# Changes to a minibinder against biotin carboxyl carrier protein

The target was the bacterial biotin carboxyl carrier protein of acetyl-CoA carboxylase.

Target sequence: MSPGLIKHYYFIRVRFVIECCQKRTLTKGEKMSDIINSDLKEVIAPLSGTIYLSPGTEENNYFEIGVVIPENQTIFLIEAMKLFNEITMPERGIIRKISSGLVDGDLVSEGQVLALYEPA

Starting binder sequence: PSEEEKLEIAENMYRWAEELYRVLREIVKEEPSEEFKKAAREARENQIKMAEDLIEMYRKHGDSEEIRRKIKELEETIKELKKQ

In silico complex, binder last:
Amino acid sequence: MSPGLIKHYYFIRVRFVIECCQKRTLTKGEKMSDIINSDLKEVIAPLSGTIYLSPGTEENNYFEIGVVIPENQTIFLIEAMKLFNEITMPERGIIRKISSGLVDGDLVSEGQVLALYEPA
Amino acid sequence: PSEEEKLEIAENMYRWAEELYRVLREIVKEEPSEEFKKAAREARENQIKMAEDLIEMYRKHGDSEEIRRKIKELEETIKELKKQ
């Protein structure tokens, strides 16, 4: 393998990692504690039902914690009465925590907090 | 979120900052371009900032042996990062 091809492969890998992670760095004057205390918003269940974090049993979850998610991208499914309701990201942002103990197949109630996110 | 949840979120944010710098440092070893060197320096400064914020959050949370140990580990990490 030529030296130029090896260098190109490393460059693609690095850019892919940075872009896939889409990690938020602190801007000048920003504090992590301020983001956590005042900037986190809630994703609320709009109806009761069975929650799913992925579109299928052999598929990845809709999102990864810490990765930037576009507005209107599906992040959960809630099944009620054999109907699937896509729960989407309310605005571009980063999910910082999923509600404790929430796993595929769990029952959720209307108004239940499903996740905490940081607008990005 | 509860105070415990706030710490958990902060710890996760810090771990991701730490991982980013670690990966970029390894990449610079293989490809020391100015673009990658700049990215690594920025990641290092961000990790330092987040570590300092996390220490402050631990101090406000309490004064247990576990908390003191975590603060000490972060302080040592900051000293090492500033030497780089």

All structures and binding outcomes here were computed, with no experimental measurement behind them.

## Candidate 1: Leu54Trp/Glu73Lys

The Leu54Trp/Glu73Lys variant's predicted affinity rose above that of the starting design, making it the incumbent, the design on which further changes were made. In binder helix 2, Leu54 had only grazed target Met32, whereas the larger tryptophan packed against it. Position 73, in helix 3, made no lasting contact with either side chain.

Elsewhere, binder Leu20 and Val23 gained contacts with target Glu19, while contacts with target Tyr10, Phe11 and Val14 disappeared. Neither change could be credited alone.

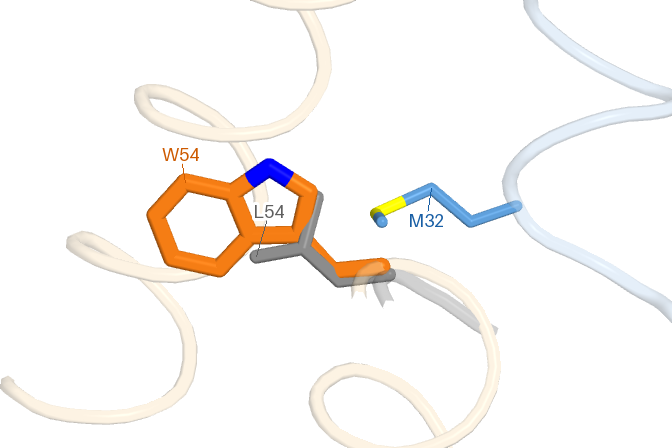
Leu54Trp beside target Met32, with the old side chain gray, the new one orange and the target blue. The close-ups each come from a single predicted structure, whose polar contacts are dashed; the description keeps to bonds found in a majority of the models.

## Candidate 2: Lys6Gln/Met13Asn

Relative to the incumbent, Lys6Gln/Met13Asn greatly weakened the predicted association and was discarded. In binder helix 1, Lys6 had rested on target Ile36 and hydrogen-bonded to Asn37, while binder Met13 lay against target Met32, Ile35, Ile36 and Arg96. The variant could not be placed reliably. A short, polar asparagine plausibly suited that largely hydrophobic patch poorly, although losing the lysine may also have mattered.

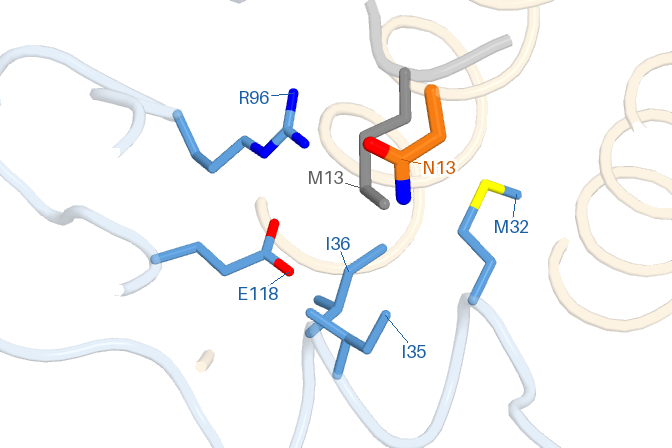
Met13Asn laid onto the earlier pose, among target Met32, Ile35, Ile36 and Arg96.

## Candidate 3: Ile27Ser/Glu35Arg/Met57Gln

Introducing Ile27Ser/Glu35Arg/Met57Gln sharply lowered the computed affinity, so the incumbent stayed. Binder Ile27 had covered target Arg15 and Phe16, binder Glu35 had formed a salt bridge with target Arg13, and binder Met57 had touched target Ser33 and Ile36. The variant adopted a different pose, with Ser27 hydrogen-bonded to target Tyr10, Arg35 against target Phe11 and Gln57 lacking a steady partner. Charge reversal and lost hydrophobic surface could both have disfavored the earlier arrangement.

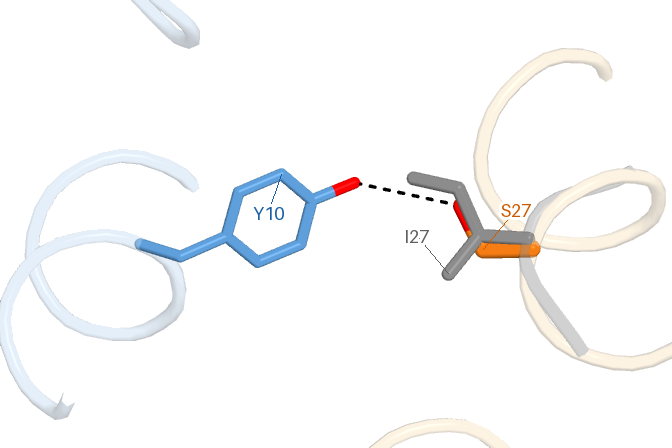
Ile27Ser near target Tyr10, with the old binder laid onto the new pose.

## Candidate 4: Leu20His/Glu26Lys/Trp54Leu

With Leu20His/Glu26Lys/Trp54Leu, the binder's modelled hold tightened, and all three changes were carried forward. In helix 1, His20 kept the leucine's packing against target Glu19 and Lys23 and added a hydrogen bond to that glutamate. A polar ring plausibly suited these charged neighbors better.

The set succeeded even though Lys26 gave up a salt bridge to target Arg15 and the restored Leu54 scarcely reached target Met32. Tryptophan at position 54 was therefore dispensable in this setting.

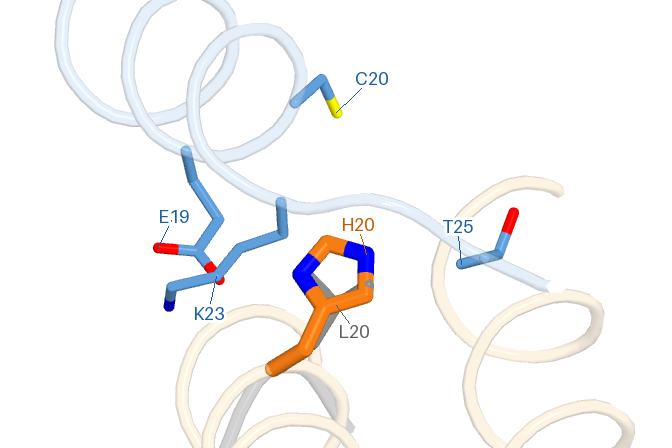
Leu20His beside target Glu19 and Lys23.

## Candidate 5: Asn12His/Trp16Gly

The prediction for Asn12His/Trp16Gly was that binding went up, and this candidate became the incumbent. In helix 1, His12 reached target Ile65, where asparagine had made no stable contact. Gly16 surrendered the tryptophan's packing against target Lys23 and Glu64 through Val67, along with a hydrogen bond to the backbone of target Ile65. The contacts did not readily explain why this trade helped.

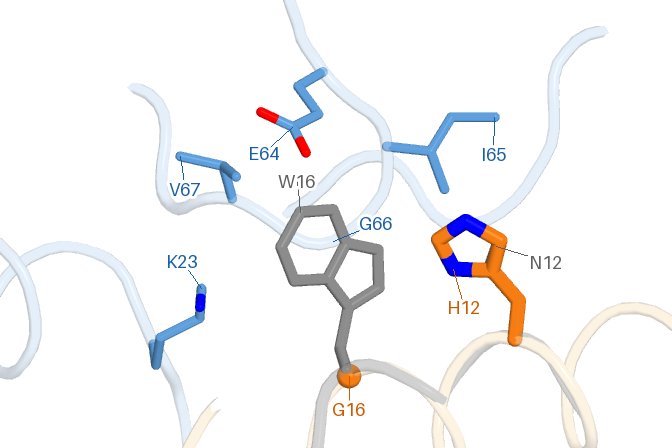
Trp16Gly and Asn12His beside target Lys23 and Glu64 through Val67.

## Candidate 6: Glu8Val/Val23Ile

The Glu8Val/Val23Ile variant's predicted affinity sank far below the incumbent's, and it was dropped. Binder Glu8 had formed a salt bridge with target Lys97, and binder Val23 had leaned on target Glu19. No dependable pose emerged. Valine could not supply the lost negative charge, a plausible cause, but extra bulk at position 23 could not be excluded.

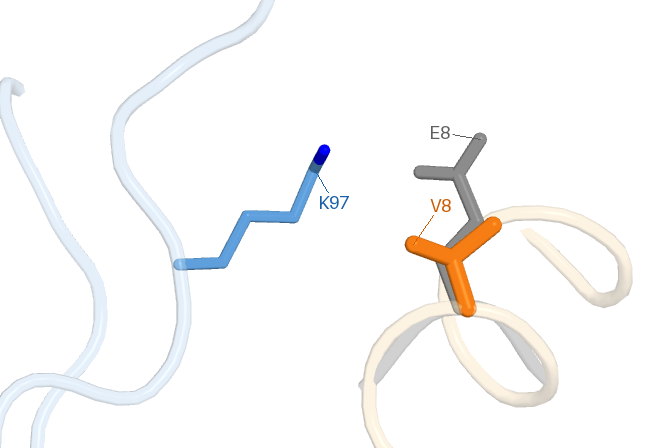
Glu8Val laid onto the earlier pose, beside target Lys97.

## Candidate 7: Phe36Ile/Lys49Arg

Relative to the incumbent, Phe36Ile/Lys49Arg weakened the modelled association and was not kept. In helix 2, Phe36 had nestled against target Ile12, Arg13 and Phe16; isoleucine met target Val14 instead. The pose shifted, separating binder His20 and Val23 from target Glu19.

Arg49 preserved the lysine's hydrogen bonds to the target backbone at Thr27 and Glu30 and added one at Leu26. The lost aromatic ring thus seemed the likelier cause.

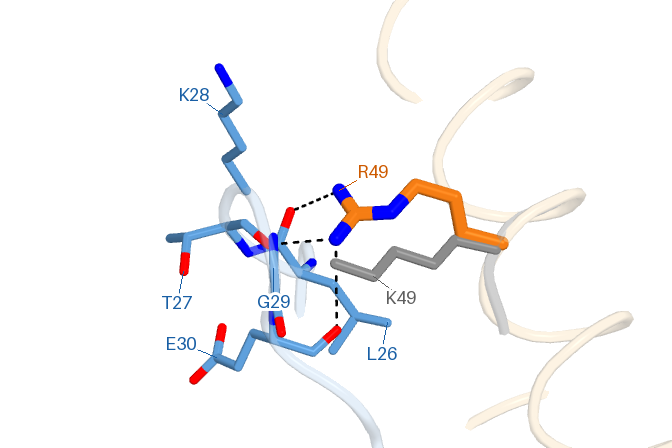
Lys49Arg along the target loop from Leu26 to Glu30.

## Candidate 8: Met13Lys/Leu24Tyr

Introducing Met13Lys/Leu24Tyr greatly lowered the expected affinity, leaving the incumbent in place. Binder Met13 had contacted target Met32, Ile36 and Arg96, and binder Leu24 had contacted target Phe16. The variant's position was uncertain. In the earlier pose, lysine would have brought a positive charge beside hydrophobic residues and an arginine, while tyrosine might have crowded the target helix.

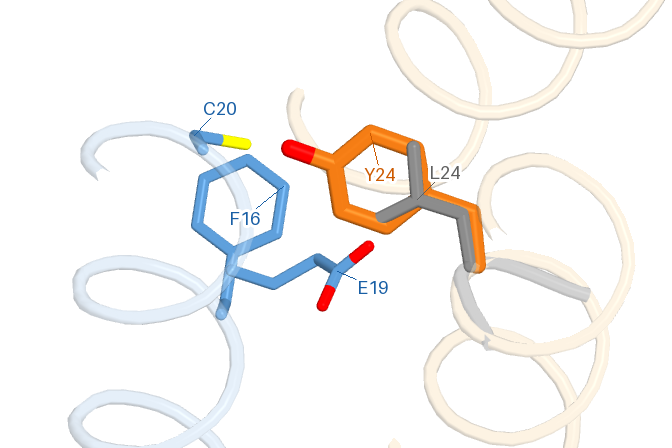
Leu24Tyr laid onto the earlier pose, near target Phe16, Glu19 and Cys20.

## Candidate 9: Glu35Asn/Met50Asn

With Glu35Asn/Met50Asn, the predicted hold loosened severely, and the pair was rejected. Binder Glu35 had paired with target Arg13 and touched Phe16, while binder Met50 had spanned target Leu26 and Met32. No convincing complex formed in the model. Asparagine offered neither the glutamate's charge nor the methionine's nonpolar reach, so either change could have undermined helix 2's grip.

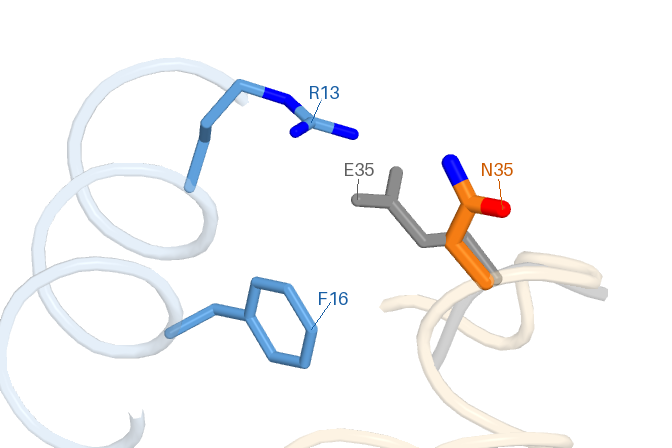
Glu35Asn laid onto the earlier pose, beside target Arg13 and Phe16.

## Candidate 10: Met13Arg/Leu24Met

For Met13Arg/Leu24Met, computed binding was far down, and the incumbent stood. No reliable pose showed what replaced the contacts of binder Met13 with target Met32, Ile36 and Arg96, or of binder Leu24 with target Phe16. Asparagine, lysine and arginine at position 13 had now all accompanied large losses. This suggested a need for a nonpolar side chain, though none was tested alone.

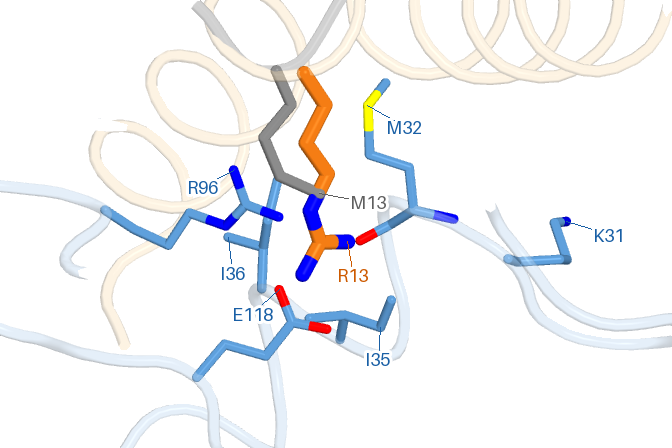
Met13Arg laid onto the earlier pose, near target Met32, Ile36 and Arg96.

## Candidate 11: Tyr14Arg/Asn46Met

The Tyr14Arg/Asn46Met variant's expected affinity fell far below the incumbent's, and it was set aside. Binder Asn46 had hydrogen-bonded to the backbone of target Leu26. Methionine packed against target Thr25 and Leu26 but lost that bond, perhaps leaving a polar backbone group unsatisfied. Binder position 14 only brushed target Met32 before and after, while binder Leu54, which packed against that methionine in the incumbent, lost the contact.

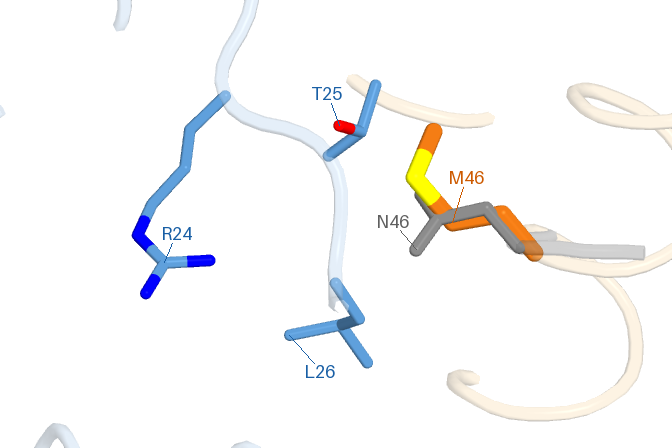
Asn46Met beside target Arg24, Thr25 and Leu26.

## Candidate 12: Ile9Val/Glu31Leu/Ala39Ser

Relative to the incumbent, Ile9Val/Glu31Leu/Ala39Ser weakened the predicted association by a wide margin and was discarded. Val9 retained target Ile36 and Lys97 and added Leu40 and Arg96. However, binder loop position 31 moved from target Tyr9 and Ile12 to Tyr10 and Phe11, and Ser39 lost the alanine's contact with target Phe16. The shifted pose also pulled binder His20 and Val23 off target Glu19, and the new contacts apparently did not compensate.

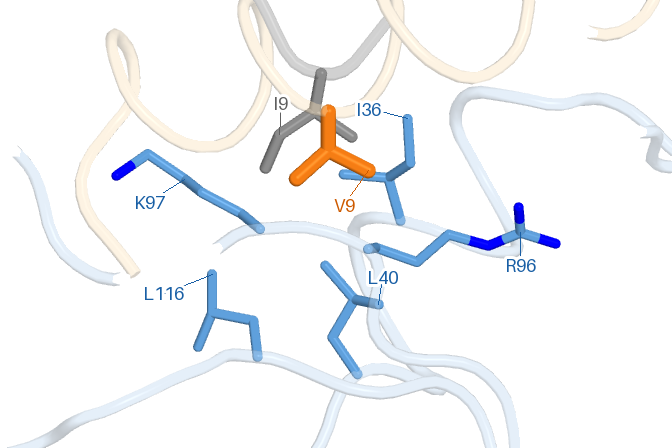
Ile9Val among target Ile36, Leu40, Arg96 and Lys97.

## Candidate 13: Ala10Met/His20Asp/Val23Tyr

Introducing Ala10Met/His20Asp/Val23Tyr steeply lowered the modelled affinity, so none of these changes was kept. Met10 touched target Met32, as alanine had. Both other positions left target Glu19 as the pose shifted: Asp20 met target Cys21 and formed a salt bridge with Arg24, and binder Tyr23 met target Val17. Repulsion between aspartate and the target glutamate, or the tyrosine's bulk, may have driven the move.

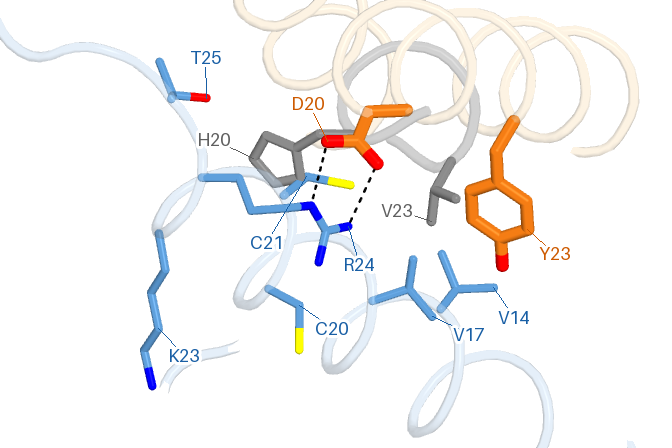
His20Asp and Val23Tyr near target Val17, Cys21 and Arg24.

## Candidate 14: Lys6Arg/Ala10Lys/Leu54Phe

With Lys6Arg/Ala10Lys/Leu54Phe, the computed hold became far looser, and the incumbent remained. Binder Lys6 had engaged target Ile36 and Asn37, while binder Ala10 and Leu54 both touched target Met32. The variant had no trustworthy placement. A long, charged lysine in the alanine's space seemed a likely problem, although the other changes also added bulk.

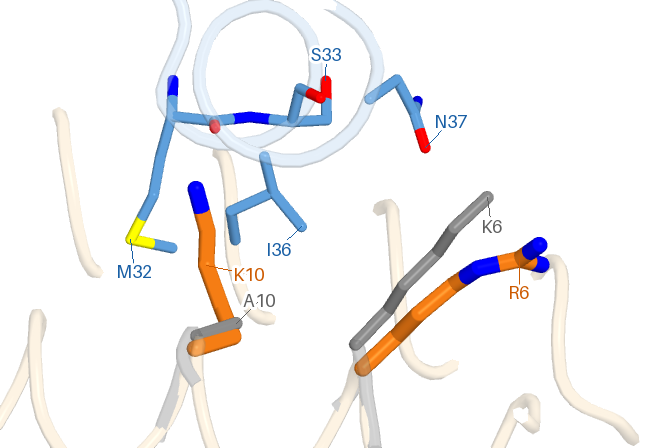
Lys6Arg and Ala10Lys laid onto the earlier pose, near target Met32, Ile36 and Asn37.

## Candidate 15: Pro1Phe/Leu24Val/Asp53Trp

The prediction for Pro1Phe/Leu24Val/Asp53Trp was that binding went sharply down, and the set was dropped. Binder Pro1 had rested on target Leu116, and binder Leu24 on target Phe16. Binder Asp53 had sat against target Lys31 and Met32, hydrogen-bonding to the latter's backbone. Tryptophan could not accept that bond as a carboxylate does, but with three changes and an unresolved pose, the cause stayed uncertain.

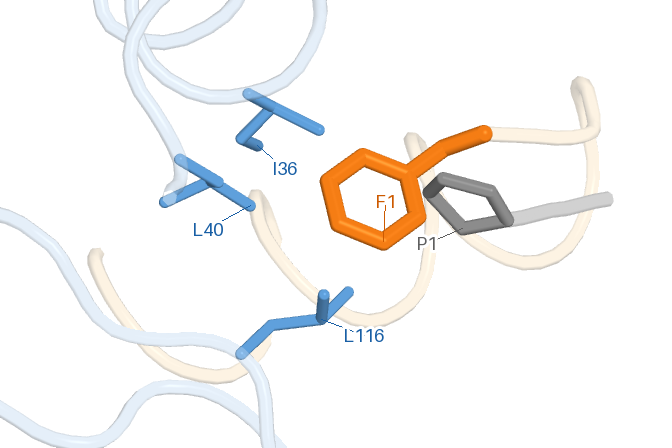
Pro1Phe laid onto the earlier pose, near target Ile36, Leu40 and Leu116.

## Candidate 16: Phe36Trp/Leu54Ile

The Phe36Trp/Leu54Ile variant's predicted affinity sank below the incumbent's, and it was not retained. Ile54 maintained contact with target Met32. Trp36, however, exchanged target Ile12, Arg13 and Phe16 for Phe11 and Arg15, in a shifted pose that separated binder His20 and Val23 from target Glu19. The larger ring may not have fitted the phenylalanine's site.

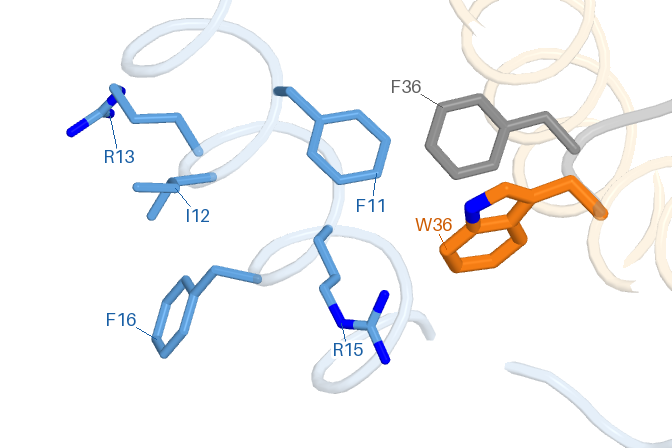
Phe36Trp near target Phe11, Ile12, Arg13, Arg15 and Phe16.

## Candidate 17: Glu31Lys/Phe36Tyr

Relative to the incumbent, Glu31Lys/Phe36Tyr weakened the computed association and was rejected. Binder position 31 traded target Tyr9 and Ile12 for Tyr10, and binder Tyr36 left the phenylalanine's site for target Val14. The pose again shifted, at the cost of the contacts with target Glu19. Even an added hydroxyl may have been unwelcome, although the charge reversal could also have been responsible.

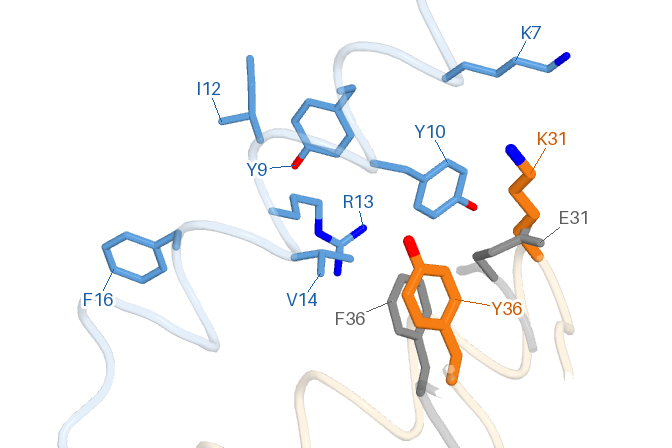
Phe36Tyr and Glu31Lys near target Tyr9, Tyr10, Ile12 and Val14.

## Candidate 18: Glu31Gln/Phe36Leu

Introducing Glu31Gln/Phe36Leu lowered the predicted affinity, and the incumbent was kept. Gln31 moved to target Tyr10 and Leu36 to target Val14, while binder His20 and Val23 again lost target Glu19. Smaller and larger replacements for Phe36 had all accompanied shifted poses, suggesting that its particular shape mattered beyond hydrophobicity, although each came with another change.

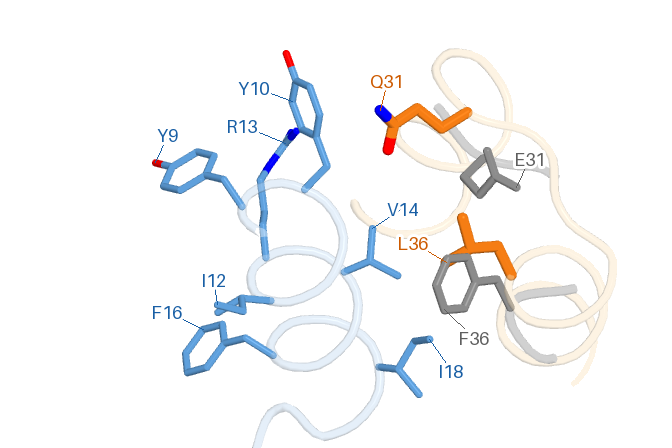
Phe36Leu and Glu31Gln near target Tyr10, Ile12, Val14 and Phe16.

## The best design

Candidate 5 was best overall, with far better predicted binding than the start and a confidently modelled interface. It carried Asn12His/Trp16Gly/Leu20His/Glu26Lys/Glu73Lys, with position 54 back at leucine.

Final sequence: PSEEEKLEIAEHMYRGAEEHYRVLRKIVKEEPSEEFKKAAREARENQIKMAEDLIEMYRKHGDSEEIRRKIKKLEETIKELKKQ

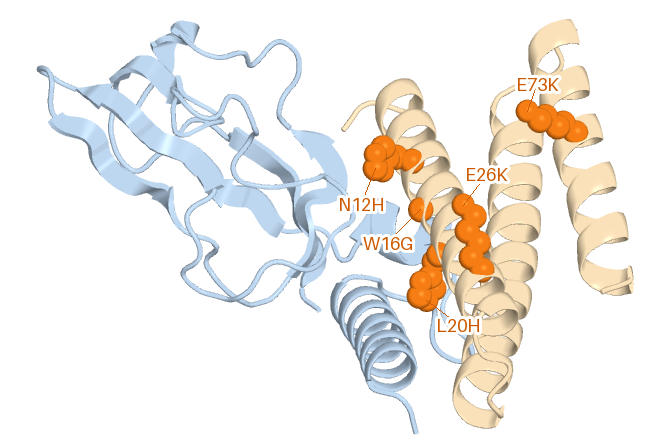
The final complex, with the target pale blue, the binder pale orange and side chains that differ from the start as orange spheres.

## What this target wanted from a binder

Because every candidate combined changes, the preferences of single positions remained inferences. Around target Leu26, Met32 and Ile36, the predictions favored a nonpolar binder surface built from Ile9, Ala10, Met13, Met50 and Leu54. Around target Phe16, they favored phenylalanine at binder position 36, supported by aliphatic Leu24, Ile27 and Ala39.

They also favored matched polar partners: binder His20 for target Glu19, acidic binder residues at 8 and 35 for target Lys97 and Arg13, and binder Lys6 for target Asn37. Binder Asn46, Lys49 and Asp53 supplied hydrogen bonds to the target backbone from Leu26 to Met32. With histidine at binder position 12, no large side chain was needed at 16.

The predictions disfavored designs that put charged or polar residues at binder positions 10, 13, 27 or 50, removed the acids at 8 or 35, gave up hydrogen bonding at 46 or 53, or replaced Leu24 or Phe36. Every shift that traded the contacts with target Glu19 for new ones elsewhere came with weaker predicted binding.